Biochemist: The target is a DUF2958 domain-containing protein from Comamonadaceae.

Target sequence: MATPYSHSIAFLGSSAFSFLTDEQFDLLRANGLLARLHEERGELFDPHPVVKLYVPGSRAAWLLSSVDPRTPAIAFGLADLGFPEMGYISLDELEALRVGGEPSVRQDRGFHPAKPLSEYARDARRMGHIVT

Starting nanobody, numbered sequentially: QVQLQESGGGLVQAGGSLRLSCAVSGSTVSDLRMDWYRQAPGKQRELVASLTTSGSTNYADSVKGRFTITRDNAKNTVYLQMNSLKPEDTAVYYCHALERLGLGGLLGPPYWGQGTQVTVSS

A model of the two together, with the target as the first chain:
């Protein structure tokens, strides 16, 4: 299996996506559930991002804070491919991304979340790119 | 502006088959992540099948091997073929889509169809 395509199948130790650990995926799902609960109560929920992803040799980067608990291949976060923007992000598409025929999206293992996602987004809008 | 219209629901005997259709307007179906959800009375809406913009599919464990999601680009339509139907498949089935916004996996807000009733009798 050269490229896993399913968020529900884990040939790599039960994570649905190669760029996430099981623990990170569980936290993203927990944040997604909390986001729905806060929304139902009219409460703000602004978690720290869980993980930073990037493409080596490019400026592409993503900060992910949650996945939808009903469709966990759909994340919420901050994406920067030249213009930082918050929104929904397809993890299936990130898993399928290829540069030179190789899987391209990697986790930035040096990332330490210091602030809520919204603060990263505000700073990124001011700076013109994600700063971590 | 994306609009989704489901059809093909109805009453069917256990063991039977149905094909649901989701006609898409306001966008090209190949630019959408397409999903089928279902909601039985008193239960939460649950994901049944997904079809990504790249053509990858995924299914809930309860329907694997019985249901198949497909896309017909010429008709701008997504289908859910449902075989070997069981009474527990009785639900309103909803088409759901998110528009691909171009690069980096970004998706627009979700769109929902109105739903189509599937009733499986024993």
């Amino acid at each position: 299996m050269a490229t896993p395509y399913s968020h529900s199948i884990a040939f790599l130790g039960s994570s649905a996506f190669s760029f996430l650990t099981d623990e990170q995926f569980d936290l993203l799902r927990a944040n997604g559930l909390l986001a729905r609960l806060h929304e139902e109560r009219g409460e703000l929920f602004d978690p720290h991002p869980v993980v930073k992803l990037y493409v080596p040799g490019s400026r592409a980067a993503w900060l992910l804070s949650s996945v939808d608990p009903r469709t966990p291949a759909i994340a919420f976060g901050l994406a920067d491919l030249g213009f930082p923007e918050m929104g929904y992000i397809s993890l299936d598409e990130l898993e399928a991304l290829r540069v030179g025929g190789e899987p391209s999206v990697r986790q930035d293992r040096g990332f330490h979340p210091a602030k809520p996602l919204s603060e990263y987004a505000r700073d990124a809008r001011r700076m013109g790119h994600i700063v971590t | 502006q994306v609009q989704l219209q489901e059809s093909g629901g109805g009453l069917v005997q256990a063991g039977g088959s149905l094909r649901l259709s989701c006609a898409v307007s306001g966008s090209t179906v190949s630019d959408l992540r397409m999903d089928w959800y279902r909601q039985a009375p008193g239960k939460q809406r649950e994901l049944v099948a997904s079809l990504t913009t790249s053509g990858s599919t995924n299914y809930a464990d309860s329907v694997k091997g019985r249901f198949t999601i497909t896309r017909d680009n010429a008709k701008n339509t997504v289908y859910l073929q449902m075989n070997s139907l069981k009474p527990e498949d009785t639900a309103v089935y909803y088409c759901h889509a998110l528009e691909r916004l171009g690069l980096g996996g970004l998706l627009g807000p979700p769109y929902w169809g109105q739903g189509t009733q599937v009733t499986v009798s024993s």

All structures and binding effects here are computed rather than measured. What does p.Leu107Tyr do in the nanobody's CDR3?

Structural biologist: It is predicted to bind far more tightly and becomes the current lead. Leucine lies against target Ile74, Tyr88 and Ser90. Tyrosine keeps the packing and backbone hydrogen bond with Tyr88, and reaches target Glu93, packing against it and hydrogen bonding. The pose also shifts: binder Arg33 leaves target Ile74 and gains bonds to Ser90 and Glu93, so the benefit may extend beyond one side chain.

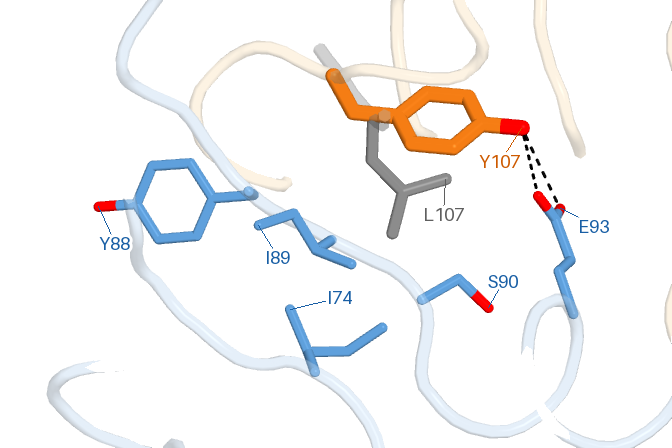
p.Leu107Tyr near target Tyr88, Ser90 and Glu93, with the old side chain gray, the new one orange and target residues blue. Only one of the repeated predictions is pictured each time, with dashes for its possible hydrogen bonds; the description keeps to bonds found in a majority of the models.

Biochemist: And next door, p.Leu106Ile?

Structural biologist: It scores level with the current lead, so leucine stays. Leucine covers target strand residues Glu85, Gly87 and Ile89; isoleucine retains only Glu85, while binder Trp112 picks up target Arg70. Either aliphatic shape seems acceptable.

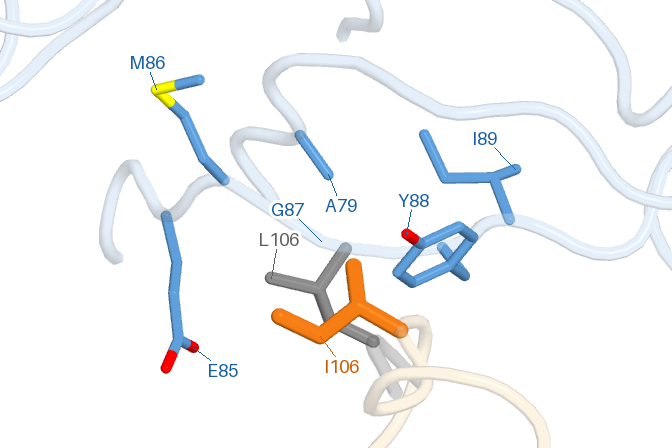
p.Leu106Ile beside target Glu85, Gly87 and Ile89.

Biochemist: What about p.Gly104Asp, also in CDR3?

Structural biologist: This replacement is predicted to improve binding and joins the current lead. Both residues merely graze target Leu81, so contacts offer no explanation. Aspartate has less backbone freedom than glycine and might steady the loop.

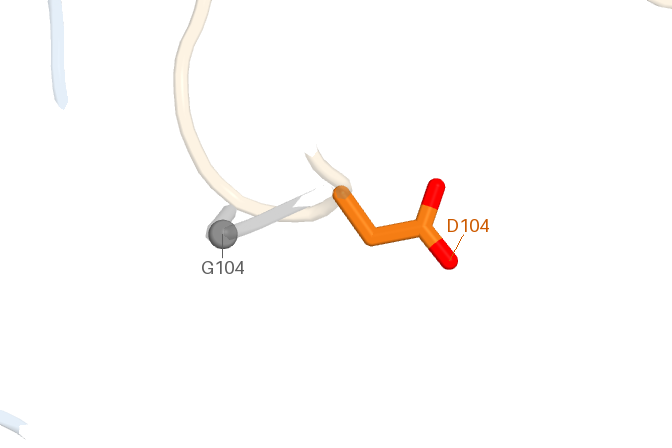
p.Gly104Asp, with the old binder laid onto the new pose and no target residue close enough to draw.

Biochemist: How does p.Arg100Ile fare?

Structural biologist: The calculation has no real preference, and arginine remains. This CDR3 arginine forms a salt bridge with target Glu93 in the starting design, but in the current lead's pose neither residue makes lasting contact.

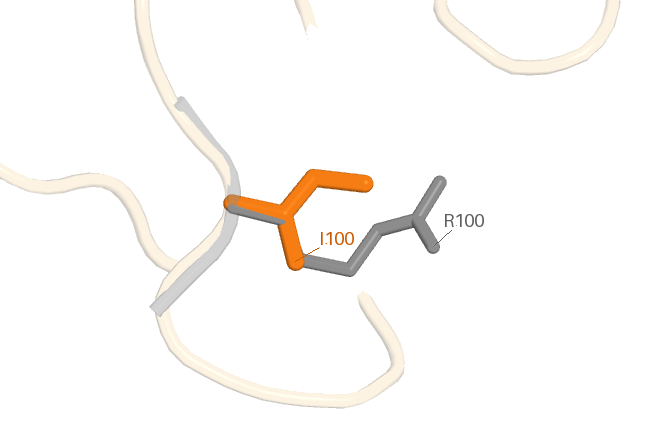
p.Arg100Ile, with no target residue close enough to draw.

Biochemist: What happens with p.Tyr107Lys?

Structural biologist: It scores far below the current lead. No reliable pose emerges. Lysine could in principle pair with target Glu93, but a flexible charged chain is probably a poor substitute for a ring resting on both Glu93 and Tyr88.

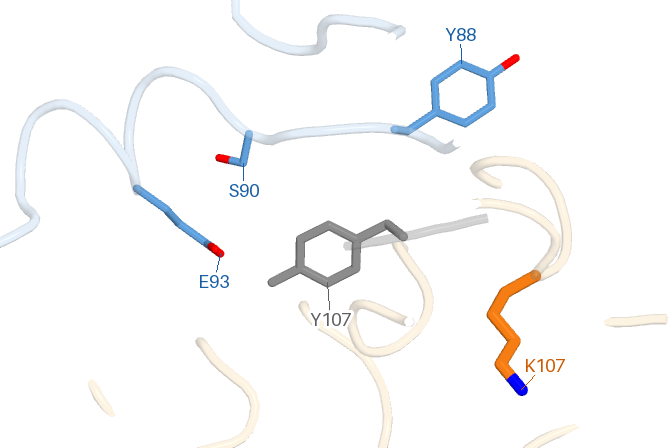
p.Tyr107Lys laid onto the earlier pose, near target Tyr88, Ser90 and Glu93.

Biochemist: And p.Leu106Lys?

Structural biologist: That is predicted to impair binding severely. Again the binder's placement is uncertain. Since isoleucine is tolerated, I infer that the surface around target Gly87 and Ile89 suits a nonpolar side chain, despite the acidic Glu85 nearby.

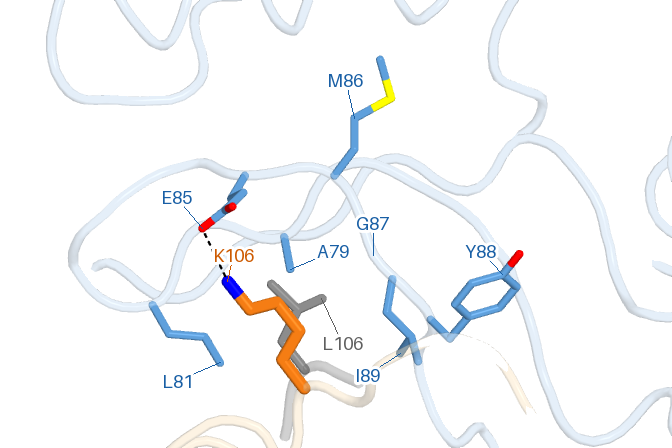
p.Leu106Lys with target Glu85, Gly87 and Ile89.

Biochemist: Further along CDR3, what does p.Pro109Phe give?

Structural biologist: A candidate that is inferior by the score. Both residues lean on target Tyr88, and binder Trp112 gains contact with target Arg70, so no lost contact accounts for it. Proline's constrained backbone may help shape the loop.

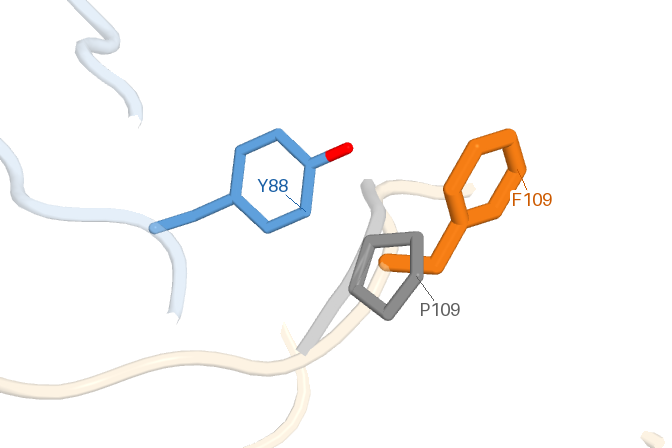
p.Pro109Phe beside target Tyr88.

Biochemist: In CDR2, what about p.Thr52Lys?

Structural biologist: Predicted binding is essentially unchanged, and threonine is kept. Both residues only brush target Glu93. Lysine forms no salt bridge, so simply placing a positive charge near that acid appears insufficient.

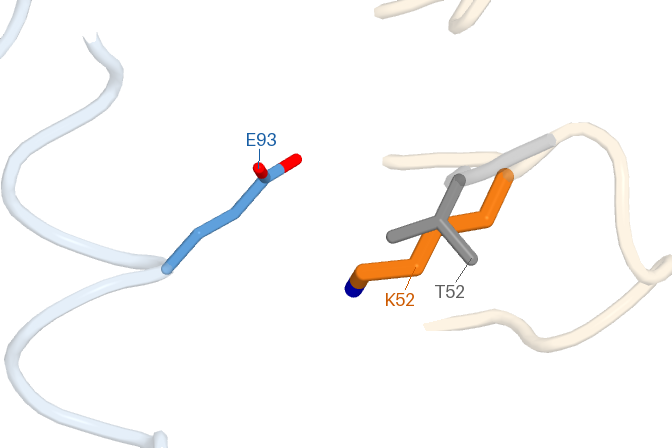
p.Thr52Lys near target Glu93.

Biochemist: How does CDR1 respond to p.Arg33His?

Structural biologist: The candidate is predicted to bind more weakly. Arginine hydrogen bonds to target Ser90 and forms salt bridges with Asp92 and Glu93 on a helix. Histidine, shorter and mostly neutral, only packs and hydrogen bonds with Glu93. That acidic pair seems to call for arginine's reach and charge.

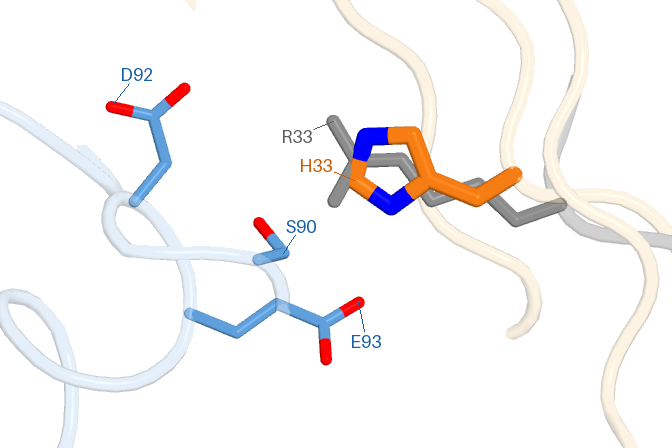
p.Arg33His facing target Ser90, Asp92 and Glu93.

Biochemist: What is the effect of p.Tyr107Phe?

Structural biologist: It is strongly disfavored by the calculation. Phenylalanine preserves the backbone bond to target Tyr88 and packs against Tyr88, Ser90 and Glu93, but the hydrogen bond to Glu93 disappears. Binder Leu106 also loses target Ile89. Only a hydroxyl has been removed, which points to its bond with the carboxylate as an anchor.

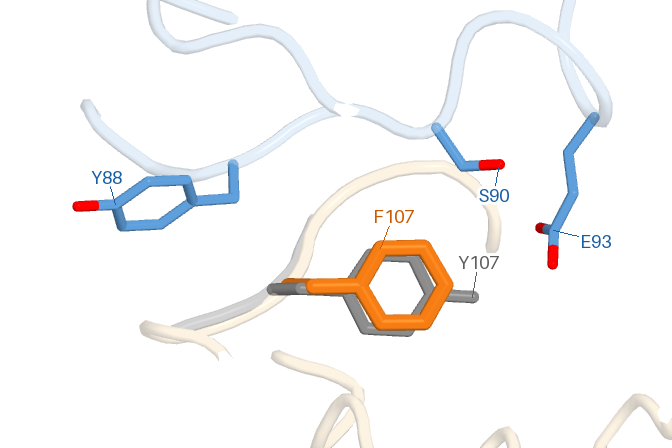
p.Tyr107Phe among target Tyr88, Ser90 and Glu93.

Biochemist: And p.Pro110Tyr, in CDR3?

Structural biologist: It is markedly inferior by the score. Tyrosine touches target Tyr88 as proline does, but the neighboring binder Pro109 loses its hold on that ring. The two prolines may work as a rigid unit.

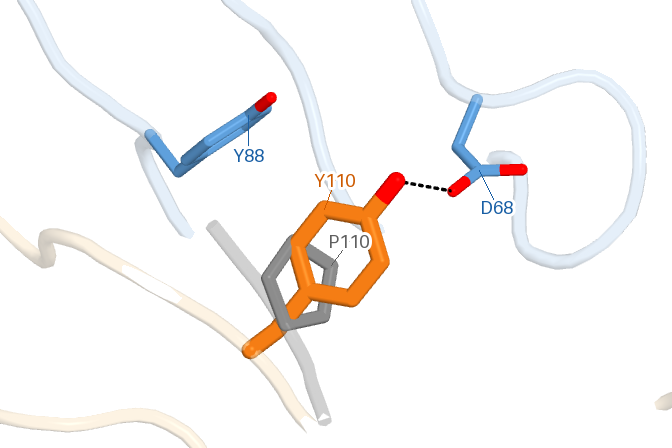
p.Pro110Tyr near target Asp68 and Tyr88.

Biochemist: What about p.Pro110Arg?

Structural biologist: It scores below the current lead. Arginine keeps target Tyr88, adding a salt bridge to Asp68 and a hydrogen bond to Thr71. Binder Leu98 gains target Tyr88, but Pro109 again loses it, and binder Leu106 trades target Ile89 for Ala79. The new polar bonds may only partly repay a disturbed loop.

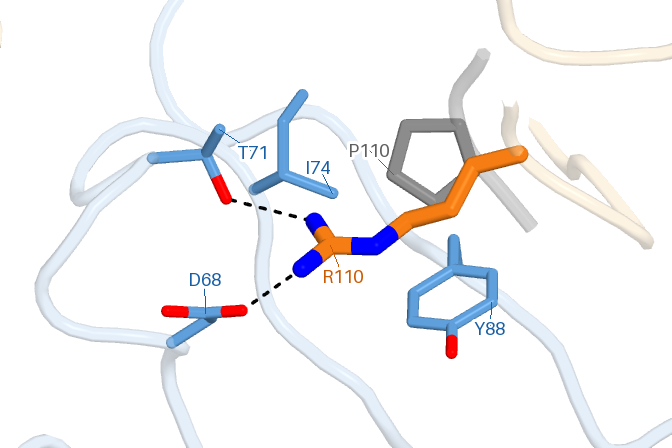
p.Pro110Arg with target Asp68, Thr71 and Tyr88.

Biochemist: What does p.Tyr107Leu do, now that the binder has Asp104?

Structural biologist: It is predicted to bind much more weakly. Restoring the starting residue leaves no dependable pose. Like phenylalanine, leucine has no side-chain donor for target Glu93, and Asp104 evidently cannot compensate.

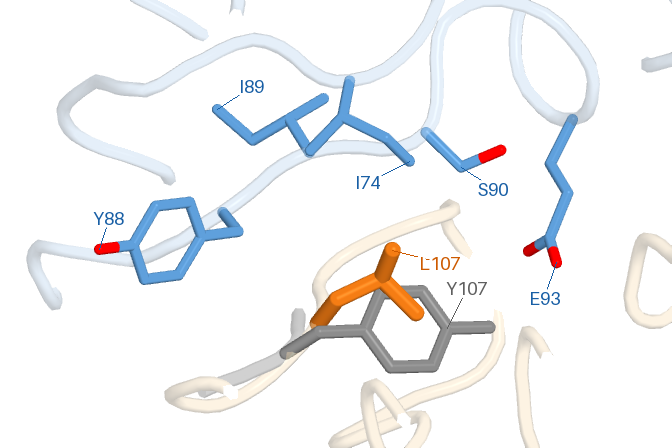
p.Tyr107Leu near target Ile74, Tyr88 and Glu93.

Biochemist: Near the start of CDR3, how does p.Leu98Asn fare?

Structural biologist: The calculation disfavors it heavily. Leucine only skims target Ile74, and asparagine skims Ile74 and Tyr88, so contacts explain little. A polar amide may sit badly beside those hydrophobic groups, or leucine may support the loop itself.

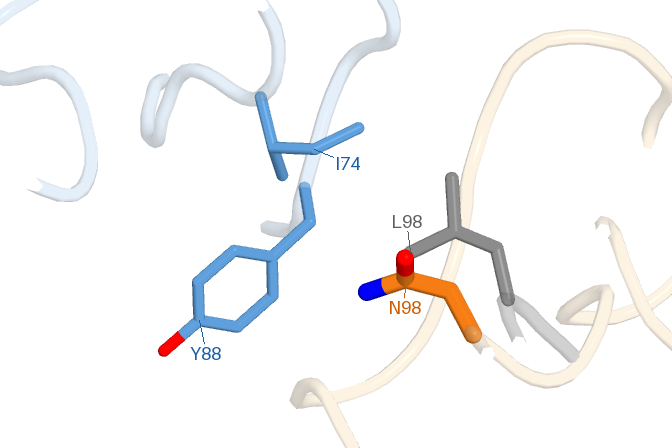
p.Leu98Asn beside target Ile74 and Tyr88.

Biochemist: And p.Gly108Pro?

Structural biologist: It falls far below the current lead in score. Glycine hardly meets target Tyr88, yet the proline candidate has no trustworthy pose. Proline restricts backbone angles and could distort the adjacent binder Tyr107, whose backbone bonds to the target strand.

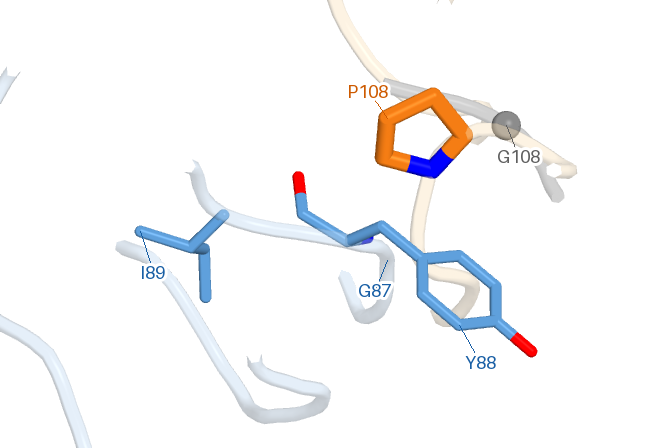
p.Gly108Pro laid onto the earlier pose, beside target Gly87, Tyr88 and Ile89.

Biochemist: What comes of p.Leu98Tyr?

Structural biologist: A large predicted impairment of binding. Tyrosine packs against target Ile74 and Tyr88 more fully than leucine, but the pose moves. Binder Arg33 loses its salt bridge to target Glu93 while gaining Ile74, and binder Leu106 loses target Ile89. Together with asparagine, this suggests the position needs both moderate size and nonpolar character.

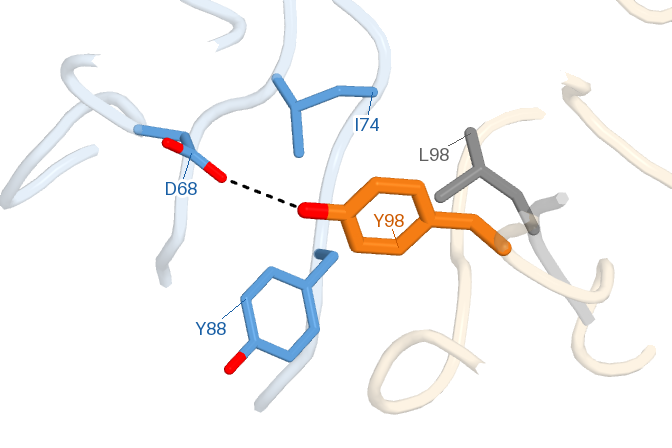
p.Leu98Tyr near target Asp68, Ile74 and Tyr88.

Biochemist: In CDR2, what does p.Asn58Gly do?

Structural biologist: It is favored by the calculation and becomes the current lead. Asparagine has no persistent target contact, and glycine only grazes target Ile9. The pose shifts, however, and binder Thr52 now rests on target Ile9 and Glu93, with binder Leu98 against target Ile74. Removing the side chain may allow closer seating.

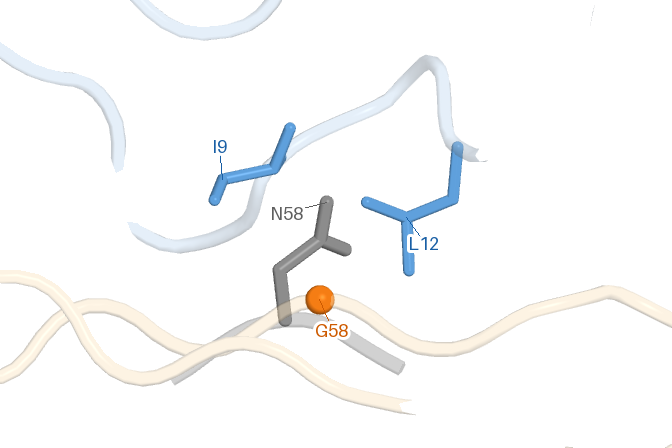
p.Asn58Gly near target Ile9 and Leu12.

Biochemist: And p.Thr52Asp?

Structural biologist: It is predicted to impair binding. Threonine's packing on target Ile9 and Glu93 is lost, and aspartate makes no stable contact, possibly because Glu93 repels it. Binder Thr57 gains a hydrogen bond to target Ser6, and binder His96 takes over target Ile74 from Leu98, apparently without making up the loss.

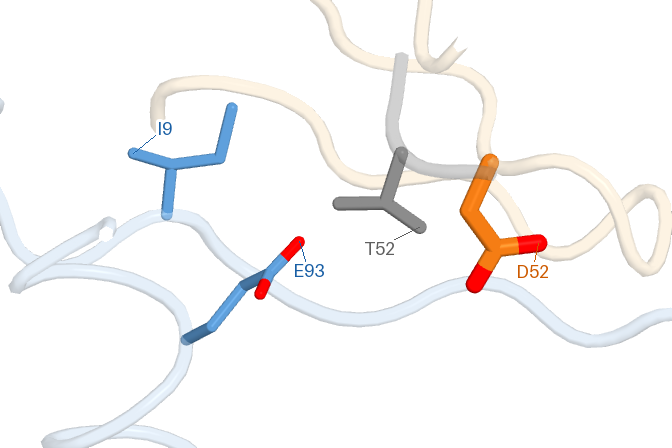
p.Thr52Asp near target Ile9 and Glu93.

Biochemist: Which design is best overall?

Structural biologist: The one carrying p.Asn58Gly/p.Gly104Asp/p.Leu107Tyr. It is predicted to bind far more tightly than the start, with a confidently modelled interface.

Final sequence: QVQLQESGGGLVQAGGSLRLSCAVSGSTVSDLRMDWYRQAPGKQRELVASLTTSGSTGYADSVKGRFTITRDNAKNTVYLQMNSLKPEDTAVYYCHALERLGLDGLYGPPYWGQGTQVTVSS

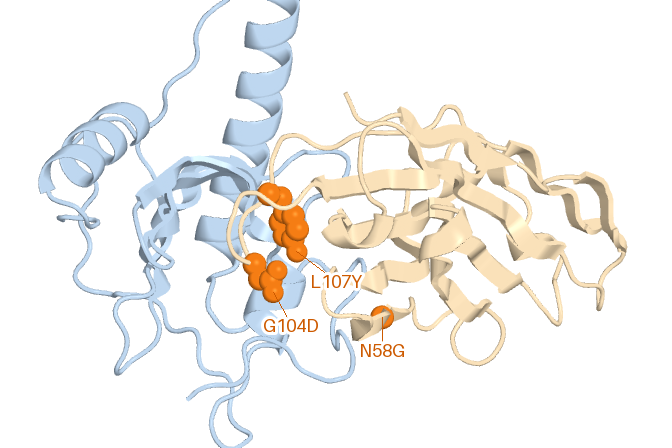
The final complex, with the target pale blue, the binder pale orange and side chains that differ from the start as orange spheres.

Biochemist: So what does this target want from a binder?

Structural biologist: The predictions favor a CDR3 laid along the target's Glu85 to Ser90 strand, with polar anchors on the following helix. Binder position 107 needs tyrosine, combining a backbone bond to target Tyr88, ring packing and a hydroxyl for Glu93. Binder Arg33 complements target Ser90, Asp92 and Glu93.

Around those anchors, the calculation prefers leucine or isoleucine at binder 106, leucine at 98 against target Ile74, and prolines at 109 and 110 against target Tyr88. Binder Gly58 and Asp104 are favored for less certain reasons. In the framework, Tyr37 and Trp112 rest on target Thr71, while binder Arg45 lies near the like-charged target Arg70, a possible liability that remains untested.

The predictions argue against lysine at binder 106 or 107, losing the hydroxyl at 107, histidine at 33, aspartate at 52, proline at 108, and polar or bulky residues at 98. They also disfavor exchanging either of the paired prolines, even when the replacement adds contacts.